# Fitting a nanobody to the helical face of a DUF3574 protein

The surface this nanobody covered was a set of helices on a DUF3574 domain-containing protein from Bacteroidota, where hydrophobic side chains lay among polar and positively charged ones. Every structure and every binding outcome described here was computed rather than measured.

Target sequence: MKKNIYRILPVLFCIALASCATYQRSDLFFGRDIPDGGQVSEQQWKAFSDSVISHFFPEGYTEWNADGRWKDTKTKVTITEPTKVATFFGKPSKQRDVALDSIAQLYIRRFRQQSVLRSDSKTNVQFISKTQ

Starting nanobody: EVQLVESGGGLVQPGGSLTLSCAASGSTFSFDFMAWYRQAPGKKRELVAGIFLDGSTLYMDSVKGRFTISRDNAKNSVYLQMNSLRAEDTAVYYCAALRLSDGGAAFYWGQGTLVTVSS

Computed backbone of the complex, before any changes:
Amino acid sequence: MKKNIYRILPVLFCIALASCATYQRSDLFFGRDIPDGGQVSEQQWKAFSDSVISHFFPEGYTEWNADGRWKDTKTKVTITEPTKVATFFGKPSKQRDVALDSIAQLYIRRFRQQSVLRSDSKTNVQFISKTQ
Amino acid sequence: EVQLVESGGGLVQPGGSLTLSCAASGSTFSFDFMAWYRQAPGKKRELVAGIFLDGSTLYMDSVKGRFTISRDNAKNSVYLQMNSLRAEDTAVYYCAALRLSDGGAAFYWGQGTLVTVSS
């Protein structure tokens, strides 16, 4: 197999199938403040990620820590909320969309959130393997 | 302990209807999420429809308007009304249920029921 098979395969696949070779990056932003006090702990996050997110994406995902920041329009104070972000790479599909929506909806219900932000972008992906 | 048993599969003509049922036994609690998955030969298992404890629903786009998921919390049961069936709906349909807890989630699966839509 050629060293660049993943890059060659996506390019050749796109040319051969023209309409379906695009990869997508999706990010889900999980705010950790809980209404009426408390925060989603690291232990609670780990349990949610390992069970719910891993169920829908057994092929893998990347998570990272962030801060959500915005200015409260009444008090004019900048609010900071600890946030977990999960990043998913894959080809667009209806099953993928339902999986992402399911994860967000389960998080909202588990931790009484109003919403989970989803961001999607088109992207190129390549696994870079050890050379022979 | 927890067992999910599907029923209602069978052979149906295109444009026909079927109702799938799934009953959970061995649990003393309601599930936070119940769902129907399907798997066609040579394809990955995919989520078809889901329903939360509060009655809110999710559907894959290709079944919206044709399929209706519902649940009976007193019977620990979930149903899938399948209308306007098409050949591409042919698959083994699996019932799934999920319980959320402080320790994460527990997932439960049924054995599956075959739906064949023959033209």
């Amino acid at each position: 197999m050629k060293k660049n098979i993943y890059r060659i395969l996506p390019v050749l696949f796109c040319i051969a199938l023209a309409s379906c070779a695009t990869y997508q990056r999706s990010d889900l932003f999980f705010g950790r403040d809980i209404p009426d006090g408390g925060q989603v702990s690291e232990q609670q996050w780990k349990a949610f990620s390992d069970s719910v997110i891993s169920h829908f994406f057994p092929e893998g995902y990347t998570e990272w820590n962030a801060d959500g920041r915005w200015k409260d329009t009444k008090t004019k104070v900048t609010i900071t909320e600890p946030t977990k972000v999960a990043t998913f790479f894959g080809k667009p599909s209806k099953q993928r969309d339902v999986a992402l929506d399911s994860i967000a909806q389960l998080y909202i219900r588990r931790f009484r959130q109003q919403s989970v932000l989803r961001s999607d972008s088109k992207t190129n992906v390549q696994f870079i393997s050890k050379t022979q | 302990e927890v067992q999910l048993v599907e029923s209602g599969g069978g052979l149906v003509q295109p444009g026909g209807s079927l109702t799938l049922s799934c009953a959970a036994s061995g649990s003393t609690f309601s599930f936070d999420f119940m769902a129907w998955y399907r798997q066609a030969p040579g394809k990955k298992r995919e989520l078809v429809a889901g329903i939360f404890l509060d009655g809110s629903t999710l559907y894959m786009d290709s079944v919206k308007g044709r399929f209706t998921i519902s649940r009976d919390n007193a019977k620990n049961s979930v149903y899938l009304q399948m209308n306007s069936l098409r050949a591409e709906d042919t698959a083994v349909y699996y019932c799934a249920a999920l319980r959320l807890s402080d320790g994460g989630a527990a997932f439960y699966w049924g054995q599956g029921t075959l739906v064949t839509v023959s033209s």

Numbering runs sequentially along each chain, not by an antibody scheme. Each round changed the best design so far, called the parent.

## CDR3 around target R110

Round 1, S101G, yielded a binder predicted to grip the target about as firmly as the parent. Serine and glycine alike only grazed target R110, so the hydroxyl at this CDR3 position apparently contributed little. The parent stayed.

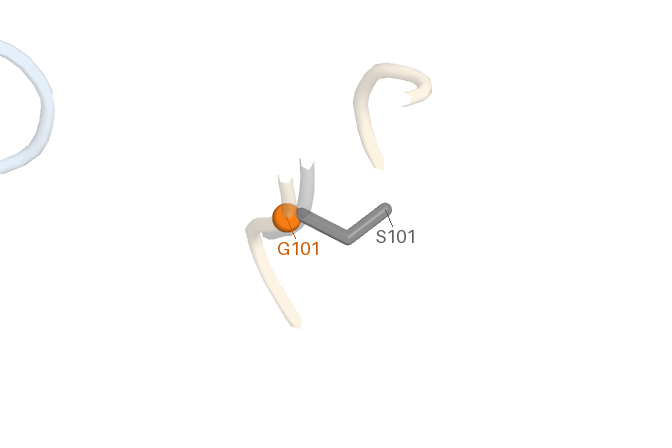
S101G, with no target residue near enough to draw; close-ups show old side chains in gray, new ones in orange and target residues in blue. Each close-up shows one of several predicted models, with close polar atoms joined by dashes; the text goes by what most predictions agree on, which may be fewer bonds.

In round 2, D102R with G104I was expected to lower affinity sharply, and was dropped. Binder D102 had formed a salt bridge with target R110, while G104 had brushed target A47, F48 and S51. The variant could not be placed reliably. Arginine facing arginine could repel, and isoleucine could crowd the helix, but the effects were not separated.

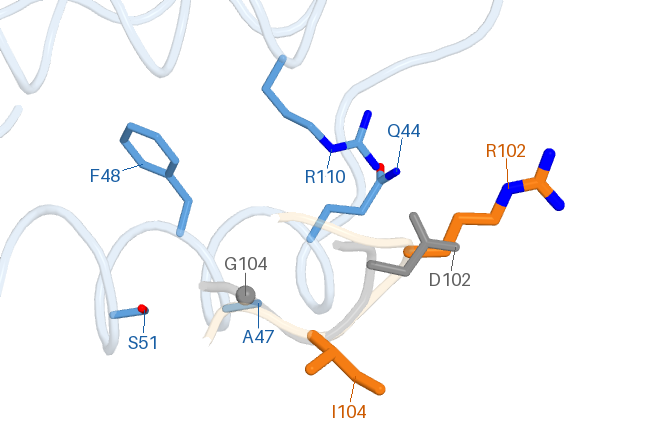
D102R and G104I with target Q44, A47, F48, S51 and R110.

The G104D variant of round 3 was modelled as a much weaker binder and discarded. Of glycine's light contacts, aspartate kept only target A47. Elsewhere, binder D61 gained a salt bridge to target K94 and binder L98 met target V52, without making up the loss. Both variants replacing G104 fared badly, suggesting that the loop needed glycine's small size or backbone freedom.

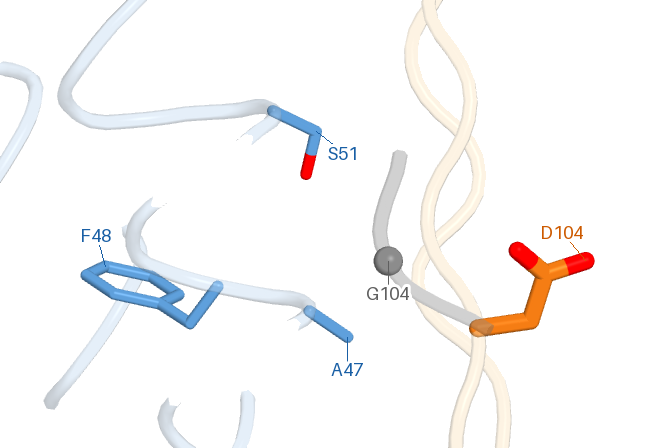
G104D with target A47, F48 and S51.

## CDR2 and the flanks of CDR3

With F52Q in round 4, the binder was predicted to hold the target far less firmly. The CDR2 phenylalanine had rested against target Q105, L106 and R109, and with glutamine no dependable binding arrangement emerged. A flexible amide was probably a poor substitute for a ring covering leucine and the carbon stems of its neighbours. F52 stayed.

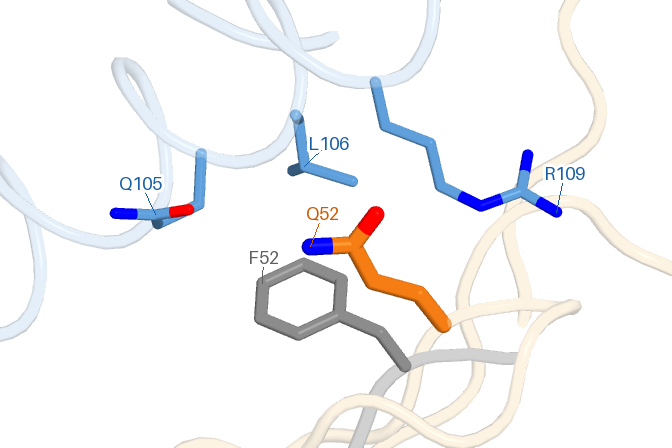
F52Q with target Q105, L106 and R109.

Round 5 paired F52W with S56Y and fell far below the parent in predicted binding. The parent had both the F52 packing and a hydrogen bond from binder S56 to target R109, whereas the variant had no trustworthy placement. Tryptophan may have been too bulky, especially beside another new ring. Neither change was kept.

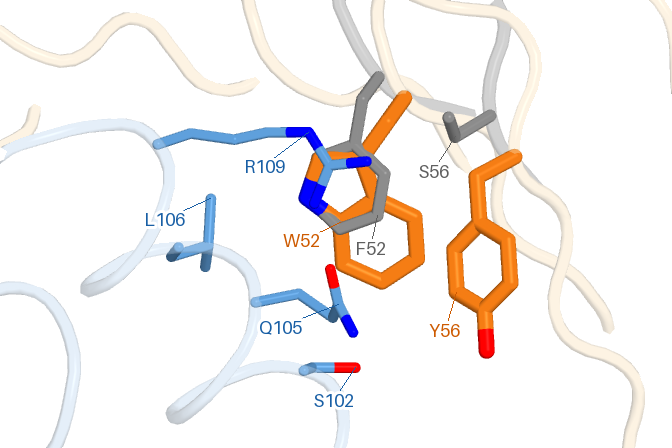
F52W and S56Y with target S102, Q105, L106 and R109.

In round 6, Y59T with S101D rendered the modelled binder less sticky, and the pair was rejected. Binder position 59 still skimmed target V98, and position 101 still skimmed target R110. Binder L58 gained packing against the target's own D101, and binder D61 a salt bridge to target K94. These contacts did not explain the decline.

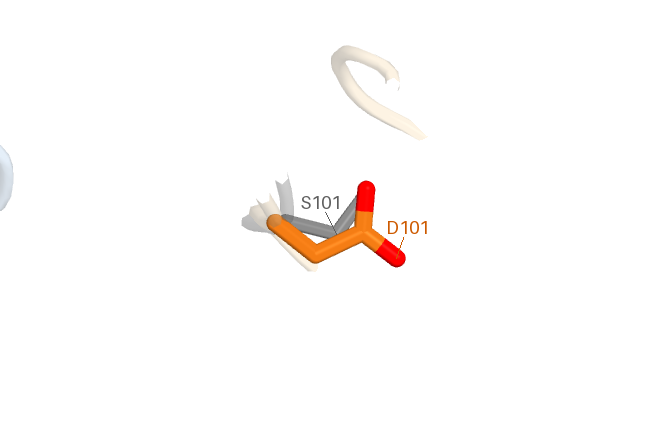
S101D, with no target residue close enough to show.

Round 7, F107Y, gave a binder with about the same computed grip as the parent. The CDR3 ring stayed against target H55, and the tyrosine also packed against target S51 and hydrogen-bonded to its backbone. Binder A105 settled against S51 too, and the bridge from binder D61 to target K94 appeared again. The added contacts brought no clear benefit, so the parent stayed.

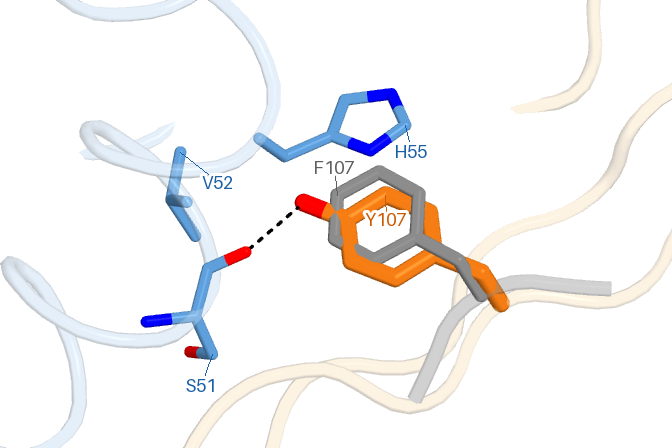
F107Y with target S51, V52 and H55.

In round 8, F33Y with S56Y was predicted to raise affinity, and the pair became the parent. Binder position 56 traded its hydrogen bond to target R109 for one to target D101, plus packing against Q105. In CDR1, F33 had leaned on target L106, whereas Y33 only brushed S102 and L106. Binder L58 gained contact with target V98 and binder M60 with target K94 and Q95, while binder E46 left Q95. The longer reach of Y56 was a plausible contributor, though this round alone could not assign credit.

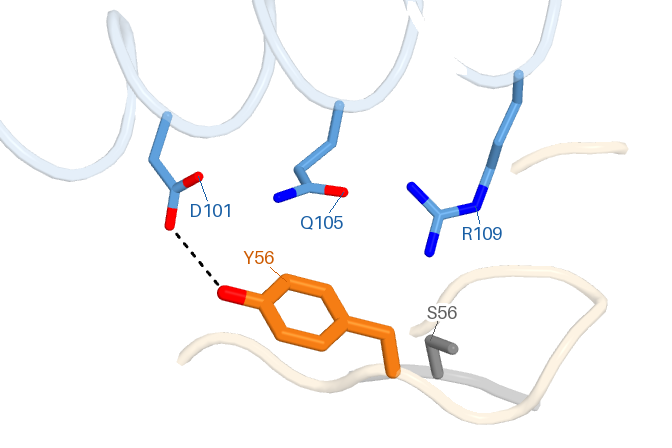
S56Y with target D101, Q105 and R109.

## CDR3 along the helix bearing target H55

The G103N variant of round 9, built from the new parent, was modelled as neither stronger nor weaker and was not kept. Asparagine, like glycine, made only glancing contact with target A47, suggesting spare room here but little to gain.

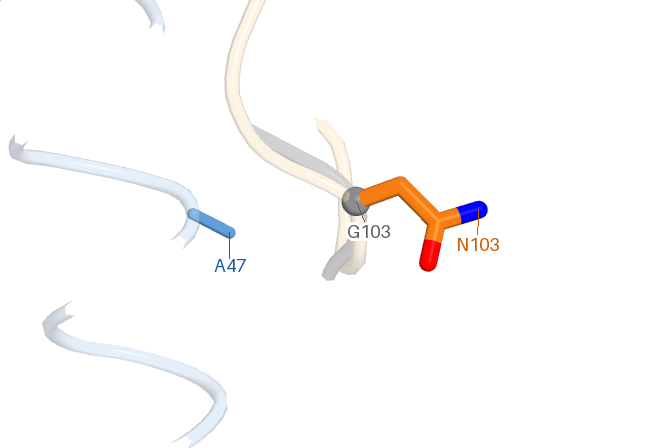
G103N with target A47.

With D102L in round 10, the binder's predicted hold was far weaker. The salt bridge to target R110 disappeared, leaving leucine in faint contact with target A47 and R110. Since leucine is roughly similar in shape but uncharged, this single change pointed to the carboxylate as the important feature. D102 stayed.

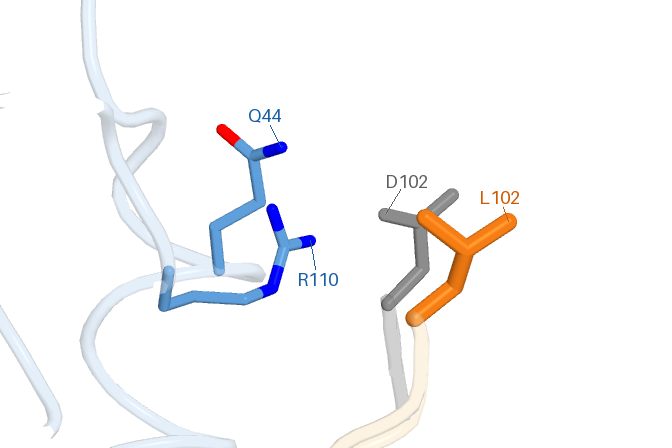
D102L with target Q44 and R110.

Round 11, F107D, outperformed the parent in computed binding and was carried forward. Ring packing against target H55 gave way to a hydrogen bond, a natural pairing because histidine can donate one to a carboxylate. Binder framework residue Y37 also regained the hydrogen bond to H55 seen in the starting design, and binder Y33 packed against target F56 and L106. In exchange, binder Y56, L98 and S101 lost their contacts with target Q105, L106 and R110, respectively. The gain may have reflected this wider resettling as well as the new bond.

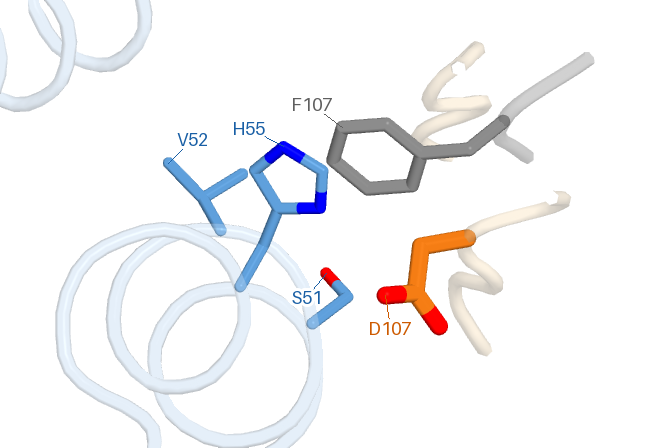
F107D with target S51, V52 and H55.

## CDR2 along target V98 to R109

In round 12, L58V made the binder stickier in the prediction and joined the parent. Leucine had lain against target V98 and S102, while valine kept only V98. The shorter, beta-branched residue may have fitted more easily or better suited a beta strand, but the contacts alone did not account for the improvement.

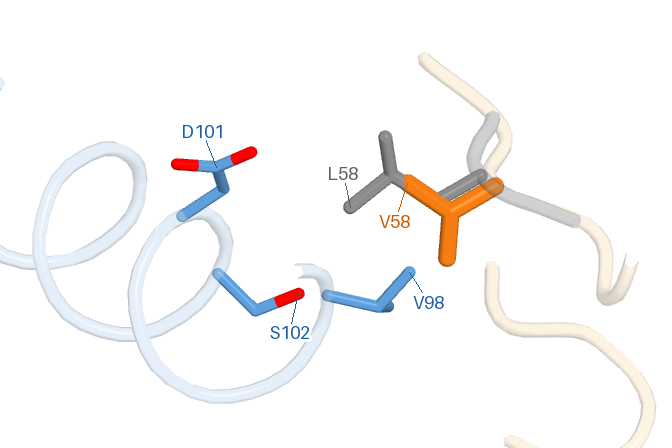
L58V with target V98, D101 and S102.

Round 13, F52Y with D54W, yielded a binder expected to grip less firmly, and was set aside. Y52 added a hydrogen bond to target S102 but stopped packing against R109. W54 lay against target Q105 and R109, giving up aspartate's salt bridge to that arginine. Binder Y56 also lost its packing on R109, and binder D102 its hydrogen bond to target Q44, although the CDR3 backbone gained bonds to target R110 and S51. Poorer engagement of R109 was a likely cost, with neither change isolated.

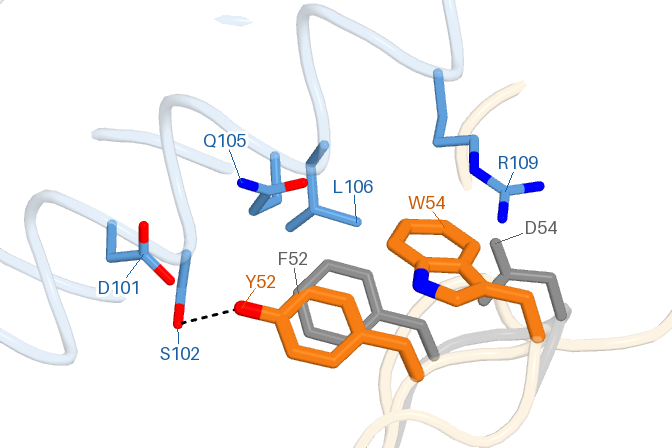
F52Y and D54W with target D101, S102, Q105, L106 and R109.

## CDR1 and CDR3 around the hydrophobic patch

The round 14 variant, L100T with A106E, was predicted to bind about as well as the parent, which stayed. Binder L100 had packed against target F48, V52 and R110. Threonine lost F48 but added L106 and a backbone hydrogen bond with R110. Binder A106 had skimmed target S51, and glutamate found no lasting partner. Binder L98 gained target F56, while binder D102 lost its bond to target Q44, so gains and losses may have cancelled.

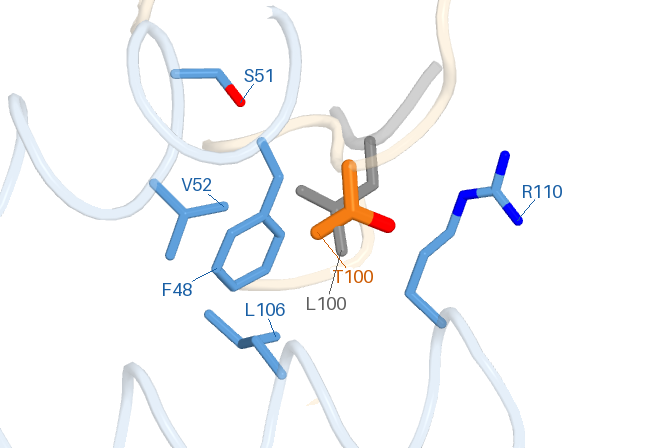
L100T with target F48, S51, V52, L106 and R110.

With Y33F in round 15, the modelled binder held on about as firmly as before. Either ring packed against target F56 and L106, so the hydroxyl appeared dispensable. This hinted that S56Y had mattered more in round 8, although the background had since changed. Y33 was retained.

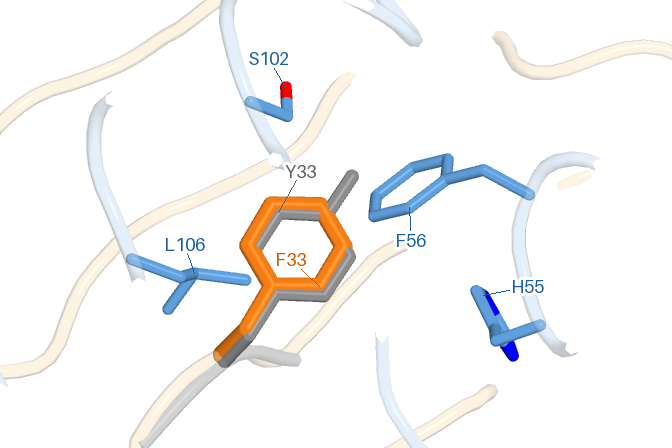
Y33F with target H55, F56, S102 and L106.

Round 16 tried G103N on the current parent and roughly matched it in predicted binding. Where glycine had hardly reached target Q43, asparagine formed a hydrogen bond, but binder Y56 lost its packing against target R109. A bond that competes with water may be worth little, and the change was not adopted.

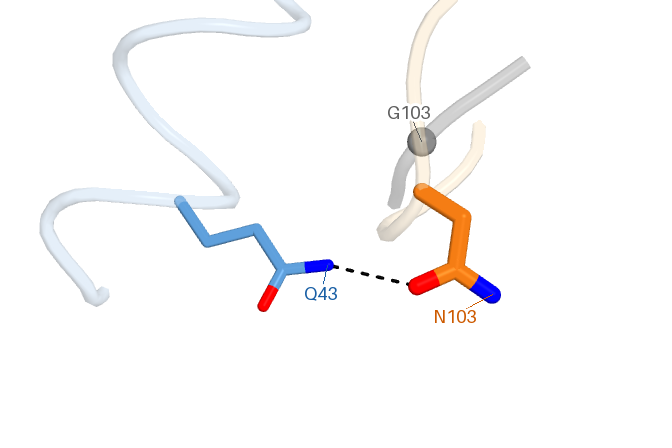
G103N with target Q43.

In round 17, Y33R with L100K left the binder far less sticky by prediction, and both were rejected. Y33 had covered target F56 and L106, and L100 had covered target F48, V52 and R110. No reliable complex emerged for the variant. Positive charges probably suited neither the hydrophobic patch nor the adjacent arginine, though either change could have dominated.

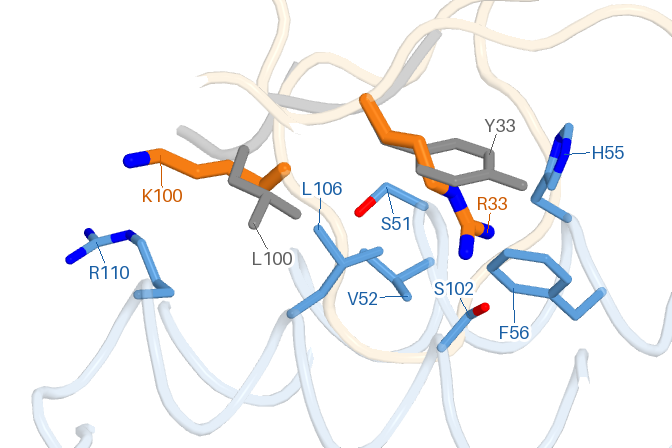
Y33R and L100K laid onto the parent's pose, with target S51, V52, H55, F56, S102, L106 and R110.

## What this surface wants

The best design overall carried F33Y, S56Y, L58V and F107D. It was predicted to bind far better than the start, with a confidently modelled interface.

Final nanobody: EVQLVESGGGLVQPGGSLTLSCAASGSTFSFDYMAWYRQAPGKKRELVAGIFLDGYTVYMDSVKGRFTISRDNAKNSVYLQMNSLRAEDTAVYYCAALRLSDGGAADYWGQGTLVTVSS

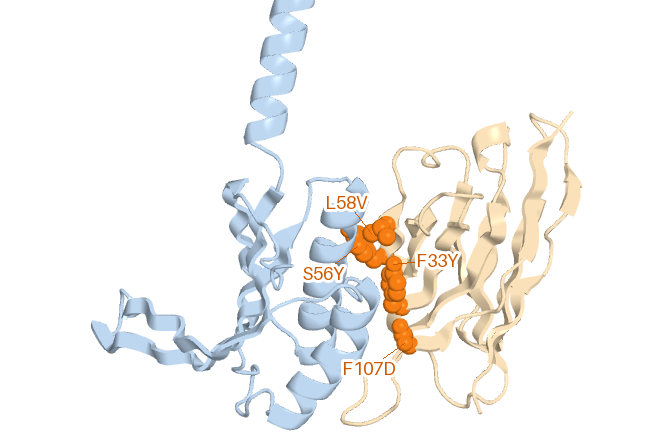
The whole final complex, with the target in pale blue, the binder in pale orange and side chains that differ from the start as orange spheres.

The predictions favored acidic binder residues opposite the target's basic ones: D102 with R110 most clearly, along with D54 with R109 and D61 with K94. At target H55 they preferred aspartate to phenylalanine at binder position 107, supported by framework Y37 and W109.

For packing, they favored binder F52 over target L106, either phenylalanine or tyrosine at 33 against target F56 and L106, tyrosine at 56 beside target R109, and valine at 58 against target V98. Binder position 100 accepted leucine or, alongside A106E, threonine.

They argued against removing the charge at binder 102, replacing F52 or G104, combining Y59T with S101D, or putting positive charges at 33 and 100 together. An extra hydrogen bond did not by itself ensure better predicted binding.